# A minibinder for Immunity protein 26

The surface this binder covers on Immunity protein 26, from Paenibacillaceae, runs from a strand rich in basic residues, across a hydrophobic patch, to a proline-containing loop and the start of a helix. The binder has 67 residues, arranged as two helices joined by a long loop. All structures and binding outcomes here are computed predictions, and none comes from an assay.

Target sequence: MGISKKNRRKIIRQGKVFYWYVNPDYDDAGKIKVHILSEDKKFIVAYEIGQVSRMGKSPYLVVIGQEFNGYSLQRTGYIRAWTPAWDDFPATPLLVGKIIDWCYSEKQEIVLVDWKGELISGV

Starting binder: QKRLSRRELILLRYQYYNEYVRRNGLRYPGEEPVDGEEASAASEASYEAALADLTAEFKELARKYLQ

This is the structural model for those sequences.
Amino acid sequence: MGISKKNRRKIIRQGKVFYWYVNPDYDDAGKIKVHILSEDKKFIVAYEIGQVSRMGKSPYLVVIGQEFNGYSLQRTGYIRAWTPAWDDFPATPLLVGKIIDWCYSEKQEIVLVDWKGELISGV
Amino acid sequence: QKRLSRRELILLRYQYYNEYVRRNGLRYPGEEPVDGEEASAASEASYEAALADLTAEFKELARKYLQ
Repeated sequence: MGISKKNRRKIIRQGKVFYWYVNPDYDDAGKIKVHILSEDKKFIVAYEIGQVSRMGKSPYLVVIGQEFNGYSLQRTGYIRAWTPAWDDFPATPLLVGKIIDWCYSEKQEIVLVDWKGELISGV
Repeated sequence: QKRLSRRELILLRYQYYNEYVRRNGLRYPGEEPVDGEEASAASEASYEAALADLTAEFKELARKYLQ
């Protein structure tokens, strides 16, 4: 990261510089995801665009970096957590800002899901 | 008949909204301004209103091409 500028955009939020871009994720069935990274690379997340349009499914975010308010300790891999239901069909800087704000917000409960987006039972 | 995949529509919508925002001098708060043009941060509300108008239009287009 940090060398491709073709689709990379810059936004200042939470007093920090972030970069974001939209790409197919060919390691995940070619799903279109927005990726958001802080300049210091402590915040790194990925979000599949268009999750909220699916009835009966809660959207989720993949947390790759260490910065995530409410669950940042003792990880050996990525976590996946339910998100609010944002208007997420277009990939826009508005959506990016909402993702950043939510990730840094005080949260009462973090609901973890597996790679299929299904609840991790008993955890 | 030309049908666009869901992935193609998501990418097309991304491009379409970016172009619309650029042409209308809108800029999301916190994005760097483009040199020379006053694309001063539109309020979040006016930015959202513009995108909402285009969202409705684009959903009709997507319905036609996804189905």

Each step modifies the parent, meaning the best design so far.

## Helix 1 and the connecting loop

Versus the starting parent, a variant with R to E at position 6 and R to N at position 13 is predicted to bind worse. The binder's R6 hydrogen-bonds to target S53 and the G50 backbone, and its R13 rests on target F89 and P90. The variant has no reliable pose, but glutamate probably cannot replace arginine as a hydrogen-bond donor.

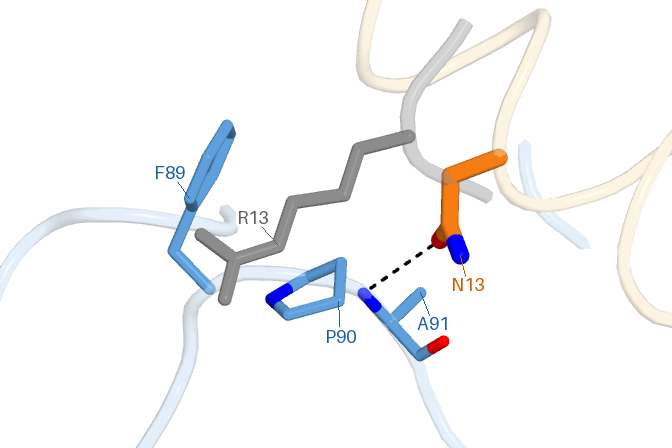
R to N at position 13 beside target F89, P90 and A91, with the old side chain gray, the new one orange and target residues blue. These views use one predicted model apiece and draw its polar contacts as dashes; the text counts only contacts that most of the models share.

Introduced together, E to L at position 31 and E to D at position 32 produce a predicted loss in binding. The parent's glutamates form salt bridges with target R9 and K10, respectively. The variant cannot be placed confidently, though leucine would forfeit the R9 pairing while aspartate keeps its charge.

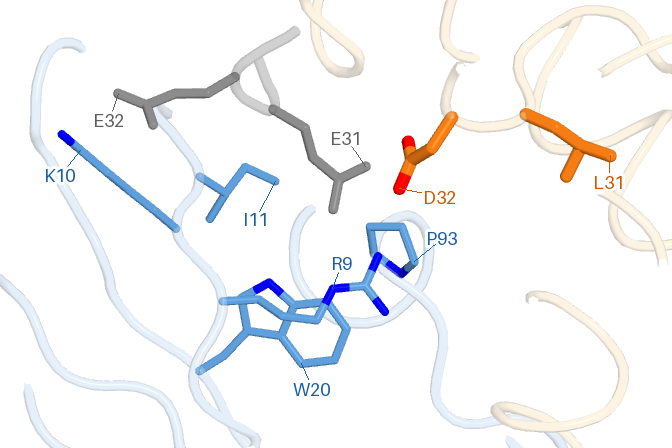
E to L at position 31 and E to D at position 32, overlaid on the parent's pose near target R9, K10 and P93.

With Y to I at position 14 and E to M at position 32, the target is expected to find the binder a looser partner. Binder Y14 lies against target W20, V22 and A91. No dependable pose emerges; losing either that ring or the salt bridge to target K10 could be responsible.

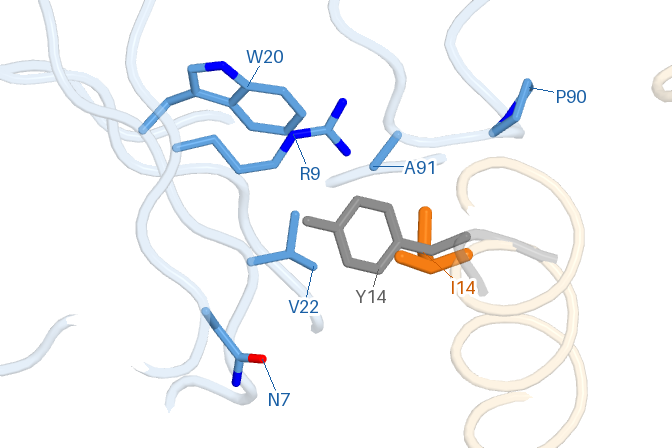
Y to I at position 14, overlaid on the parent's pose near target W20, V22 and A91.

Compared with the parent, N to A at position 18 plus E to N at position 31 binds worse in the model. Both original side chains engage target R9, by a hydrogen bond and a salt bridge. The new arrangement is uncertain, but that arginine plausibly loses both partners.

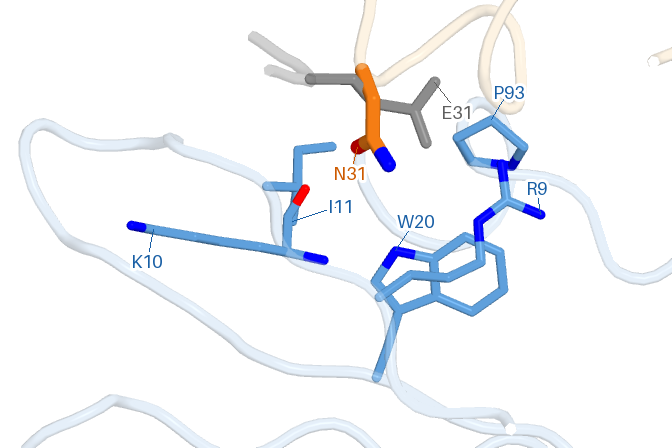
E to N at position 31, overlaid on the parent's pose near target R9 and P93.

Making Y to T at position 14 and G to M at position 30 lowers predicted binding. Threonine seems too small to cover target W20 as tyrosine does, and methionine might disturb the backbone hydrogen bond from binder G30 to target I12. Without a trustworthy pose, neither can be singled out.

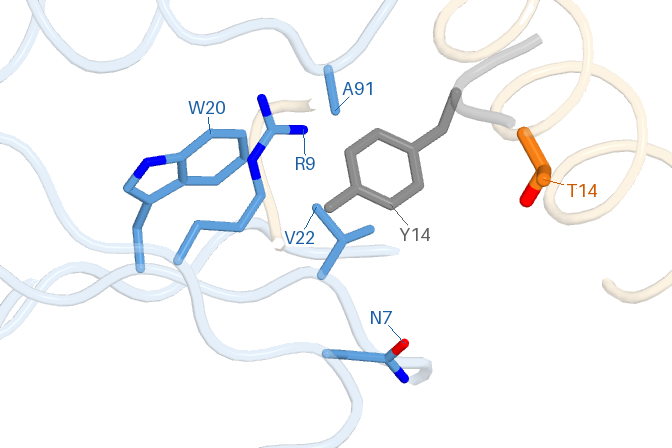
Y to T at position 14, overlaid on the parent's pose near target W20, V22 and A91.

## The target's F89 patch and basic strand

If R to A at position 13 and L to M at position 51 go into the binder, the target is predicted to find it a far tighter partner. Binder A13 keeps the contact with target F89 but not P90, while M51 only grazes target T92, where leucine was packed. On helix 2, binder Y47, T55 and F58 gain contacts with target L94, P90 and F89, respectively. Removing a bulky charged residue may let that helix close in, though the replacements are not tested separately. This becomes the parent.

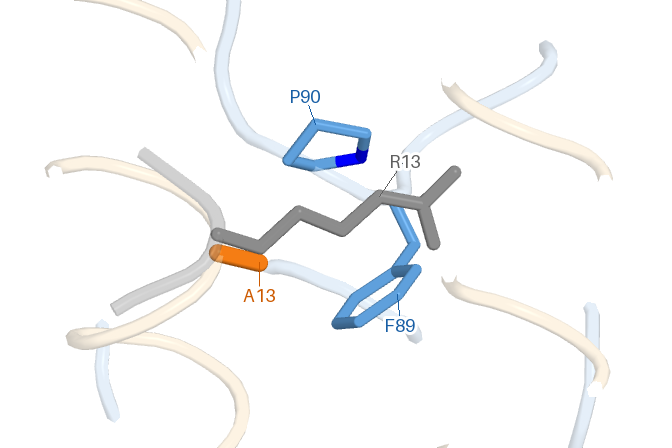
R to A at position 13 beside target F89 and P90.

Against this new parent, A to R at position 13 with E to Y at position 32 is computed to bind far worse. No convincing pose is found. Arginine may crowd target F89, and tyrosine cannot keep the salt bridge to target K10.

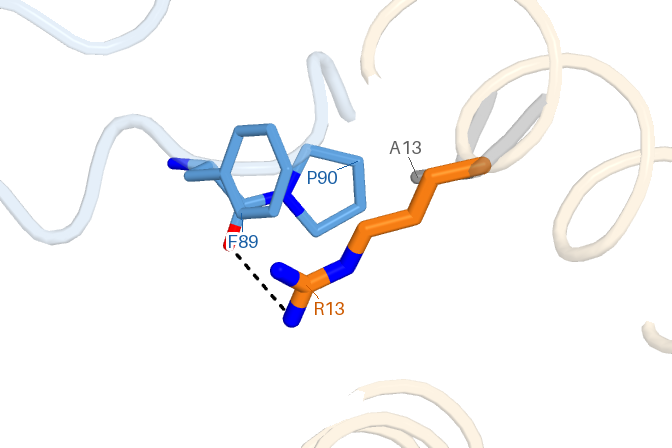
A to R at position 13 beside target F89 and P90.

Introducing Y to M at position 28 and E to F at position 31 produces a large predicted loss. Binder Y28 touches target I11, P93 and L94 and hydrogen-bonds to target R13, while binder E31 pairs with target R9. The pose is unresolved, but neither new side chain is suited to those polar interactions.

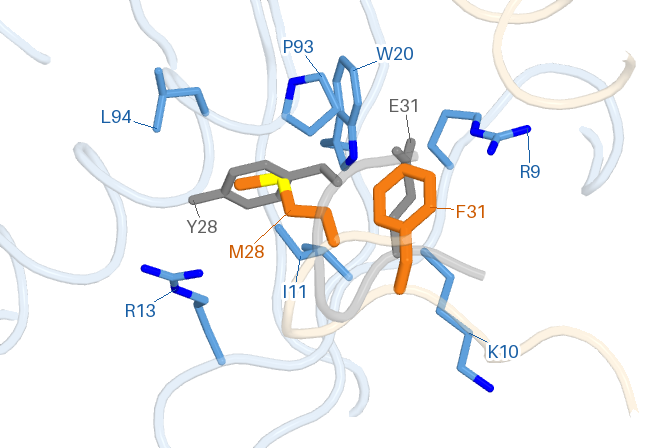
Y to M at position 28 and E to F at position 31 among target R9, I11, R13, P93 and L94.

Given R to A at position 7 and G to D at position 30, the target should find the binder an essentially unchanged partner, by prediction. Binder A7 still touches target I32 but loses target G30. Binder D30 keeps the backbone bond to target I12, and adds packing on target I11 and a salt bridge to target R13. The effects may cancel or both be small, and the parent stays.

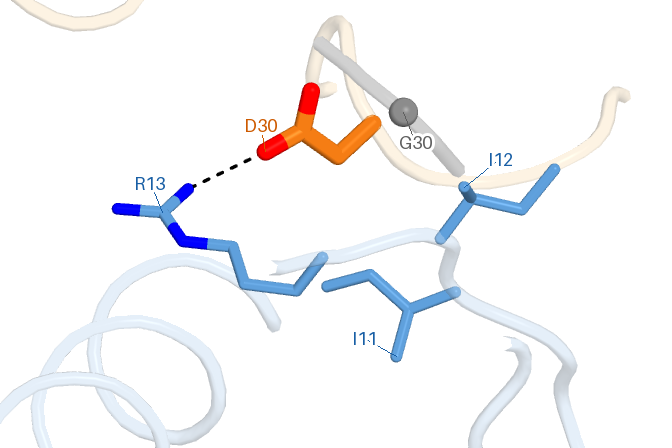
G to D at position 30 beside target I11, I12 and R13.

Relative to the parent, E to Q at position 32 with E to G at position 48 is predicted to bind far worse. These glutamates pair with target K10 and K98, respectively, and E48 also leans on target L94. There is no firm pose to inspect, but both charges are gone, and glycine may destabilize helix 2.

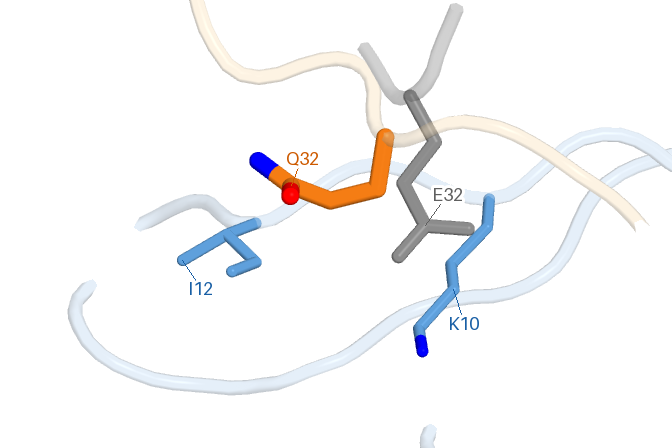
E to Q at position 32 beside target K10 and I12.

Combining Y to M at position 14 and E to F at position 48 brings a large loss in modelled binding. In this parent, binder Y14 also hydrogen-bonds to target R9. The variant's placement is uncertain, but both that bond and the salt bridge to target K98 would be missing.

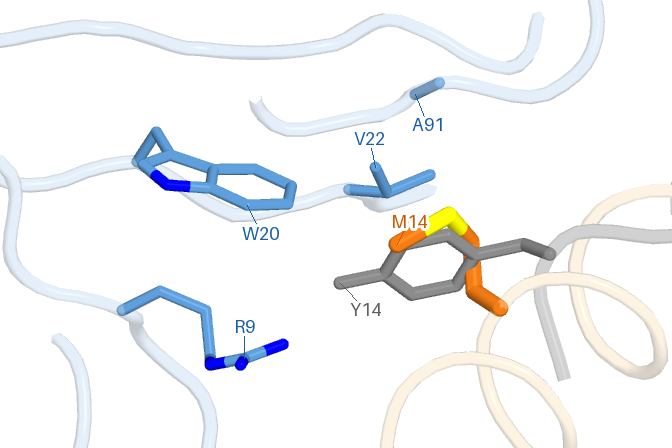
Y to M at position 14 near target R9, W20, V22 and A91.

## The edges of the interface

If R to Q at position 7 and L to I at position 26 are engineered in, the target is expected to find a far tighter partner. Binder Q7 sits on target G30 and I32 as arginine did, and position 26 makes no lasting contact before or after. Elsewhere, binder F58 takes over from T55 on target P90, L66 reaches target F89, and Y47 leaves target P93. These shifts do not clearly explain so large a gain. Both replacements are carried forward.

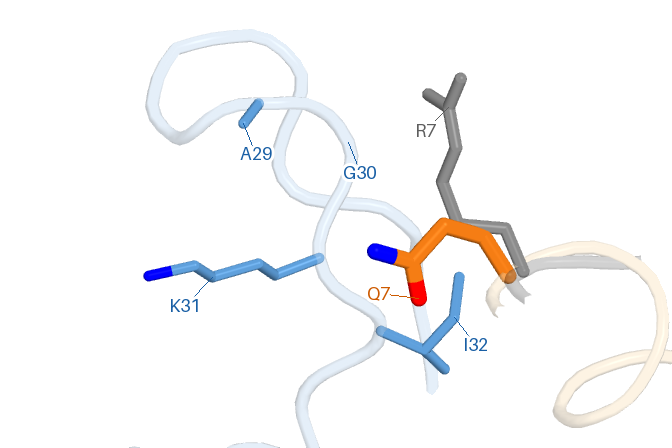
R to Q at position 7 beside target G30 and I32.

Versus that parent, E to D at position 32 with T to A at position 55 is predicted to bind better. Binder D32 keeps the backbone bond to target K10 but stops packing against it, and position 55 loses a marginal touch on target D87. Binder Y47 leaves target L94, while P33 gains target I12 and E38 gains target I12 and R13. The loop may be settling better along the strand, which suggests that aspartate was not the main problem when paired with L31. This is the new parent.

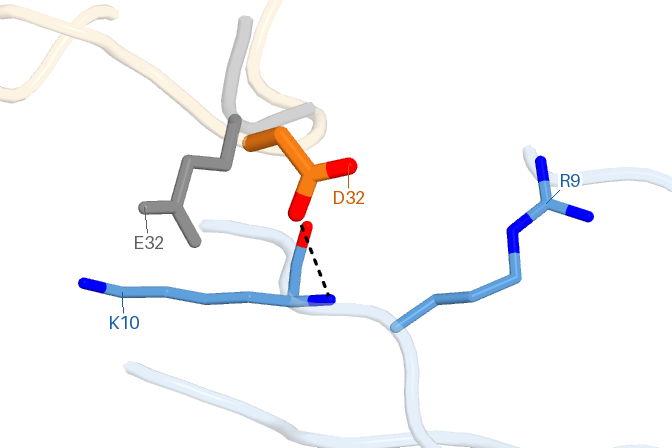
E to D at position 32 beside target R9 and K10.

## Around target P93 and R13

Introduced into the parent, Y to F at position 17 and E to V at position 31 produce a large predicted loss. Binder F17 keeps target P90 and T92 but loses P93. Binder V31 packs against target I11 and P93 but cannot pair with R9. Binder D32 picks up that salt bridge, yet E38 comes off target I12 and R13, so the loop's rearrangement may be costly.

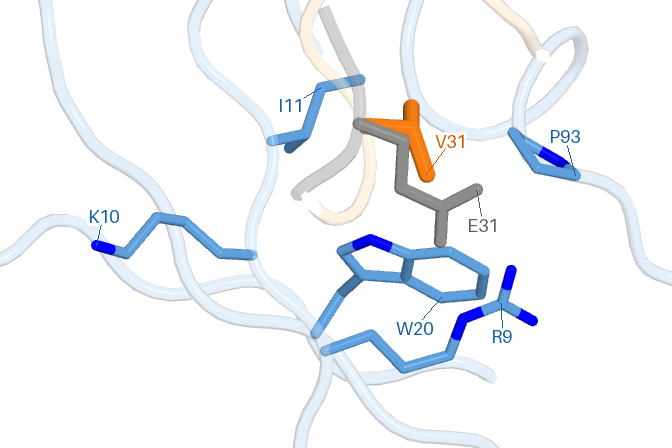
E to V at position 31 near target R9, I11 and P93.

With Y to I at position 17 and E to R at position 48, the target is predicted to find a far looser partner. Binder I17 reaches only target P90, losing T92 and P93. Binder R48 hardly meets target L94 and puts a positive charge where glutamate paired with target K98, which is probably unfavorable. Binder E38 also loses contacts.

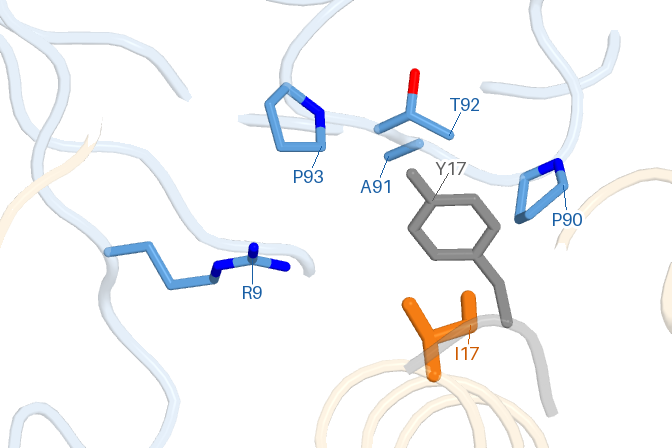
Y to I at position 17 near target P90, T92 and P93.

Compared with the parent, E to Y at position 38 plus F to Y at position 58 binds far worse in the model. Binder E38 lies on target I12 and R13 and hydrogen-bonds to the Q14 and G15 backbone, whereas Y38 holds no stable contact. Position 58 stays on target F89 and P90, so position 38 is the likelier cause, although the added hydroxyl at 58 could also cost something.

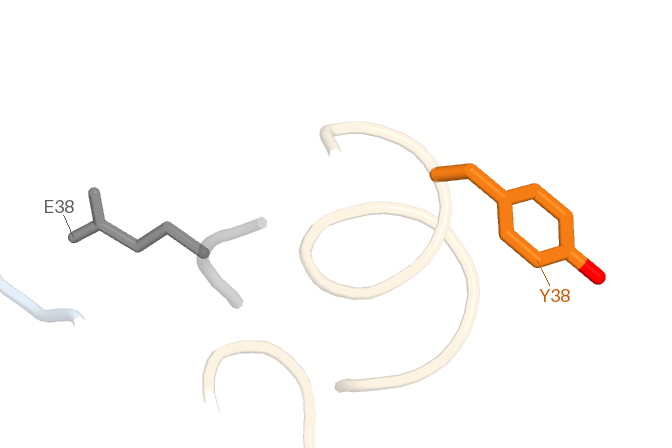
E to Y at position 38, with the parent overlaid on the new pose and no target residue close enough to draw.

Making Y to N at position 17 and E to D at position 37 causes a large drop in predicted binding. No pose is reliable. Binder E37 only brushes target I12, so the loss of the tyrosine spanning target P90, T92 and P93 is the stronger suspect.

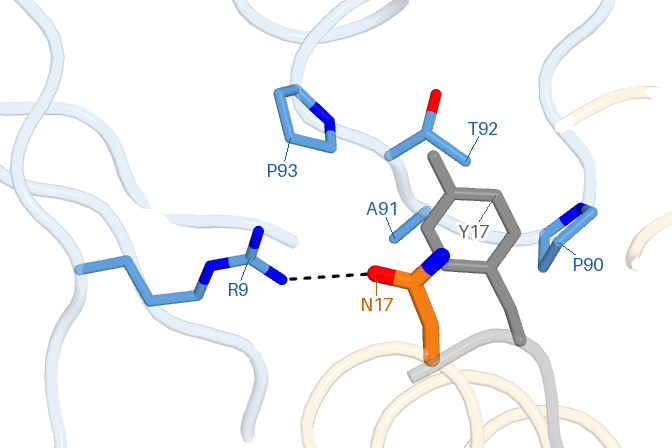
Y to N at position 17 near target P90, T92 and P93.

If E to L at position 38 and E to Q at position 44 are engineered in, the target is expected to find a looser partner. Binder L38 loses the glutamate's contacts, and Q44 trades a salt bridge to target R13 for a hydrogen bond while leaving target L94. Binder E48 also loses its pairing with target K98. The basic residues here appear to prefer carboxylates.

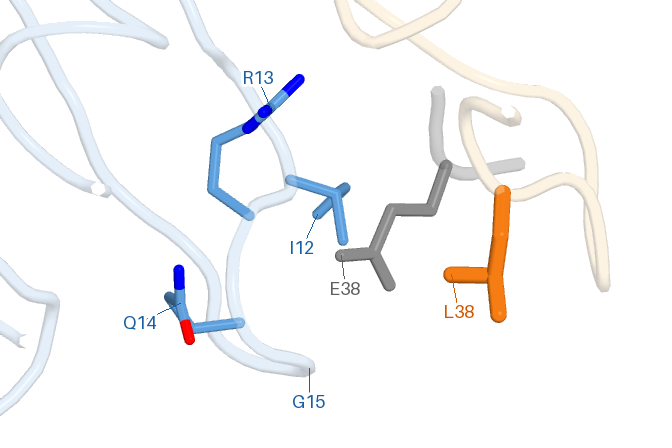
E to L at position 38 near target I12, R13, Q14 and G15.

## What the target wants from a binder

The best design carries Q7, A13, I26, D32, M51 and A55. It has a confident modelled interface and is predicted to bind far better than the starting binder.

Final binder: QKRLSRQELILLAYQYYNEYVRRNGIRYPGEDPVDGEEASAASEASYEAAMADLAAEFKELARKYLQ

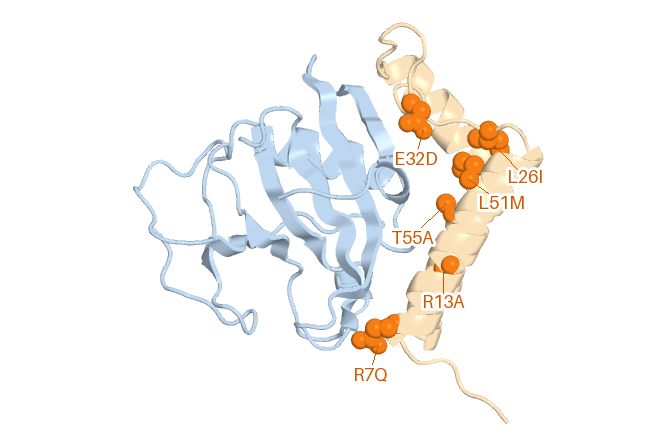
The final complex, with the target pale blue, the binder pale orange and side chains that differ from the start as orange spheres.

Since replacements come in pairs, preferences at single positions are inferences. The predictions favor nonpolar cover for target F89, supplied by binder L9, I10, F58, A62, L66 and a small alanine at 13. They favor keeping tyrosine at binder position 14 against target W20 and V22, at 17 across target P90 to P93, and at 28 between target I11 and L94.

Around that core, the predictions favor glutamates at binder positions 31, 44 and 48 to pair with target R9, R13 and K98, and at 38 to meet the Q14 and G15 backbone. Binder positions 30 and 32 make backbone bonds to the target's strand, with an acidic residue preferred at 32, while position 7 need not be positive. Avoid shrinking the tyrosines, restoring arginine at 13, or exchanging the interface acids for hydrophobic or positive side chains.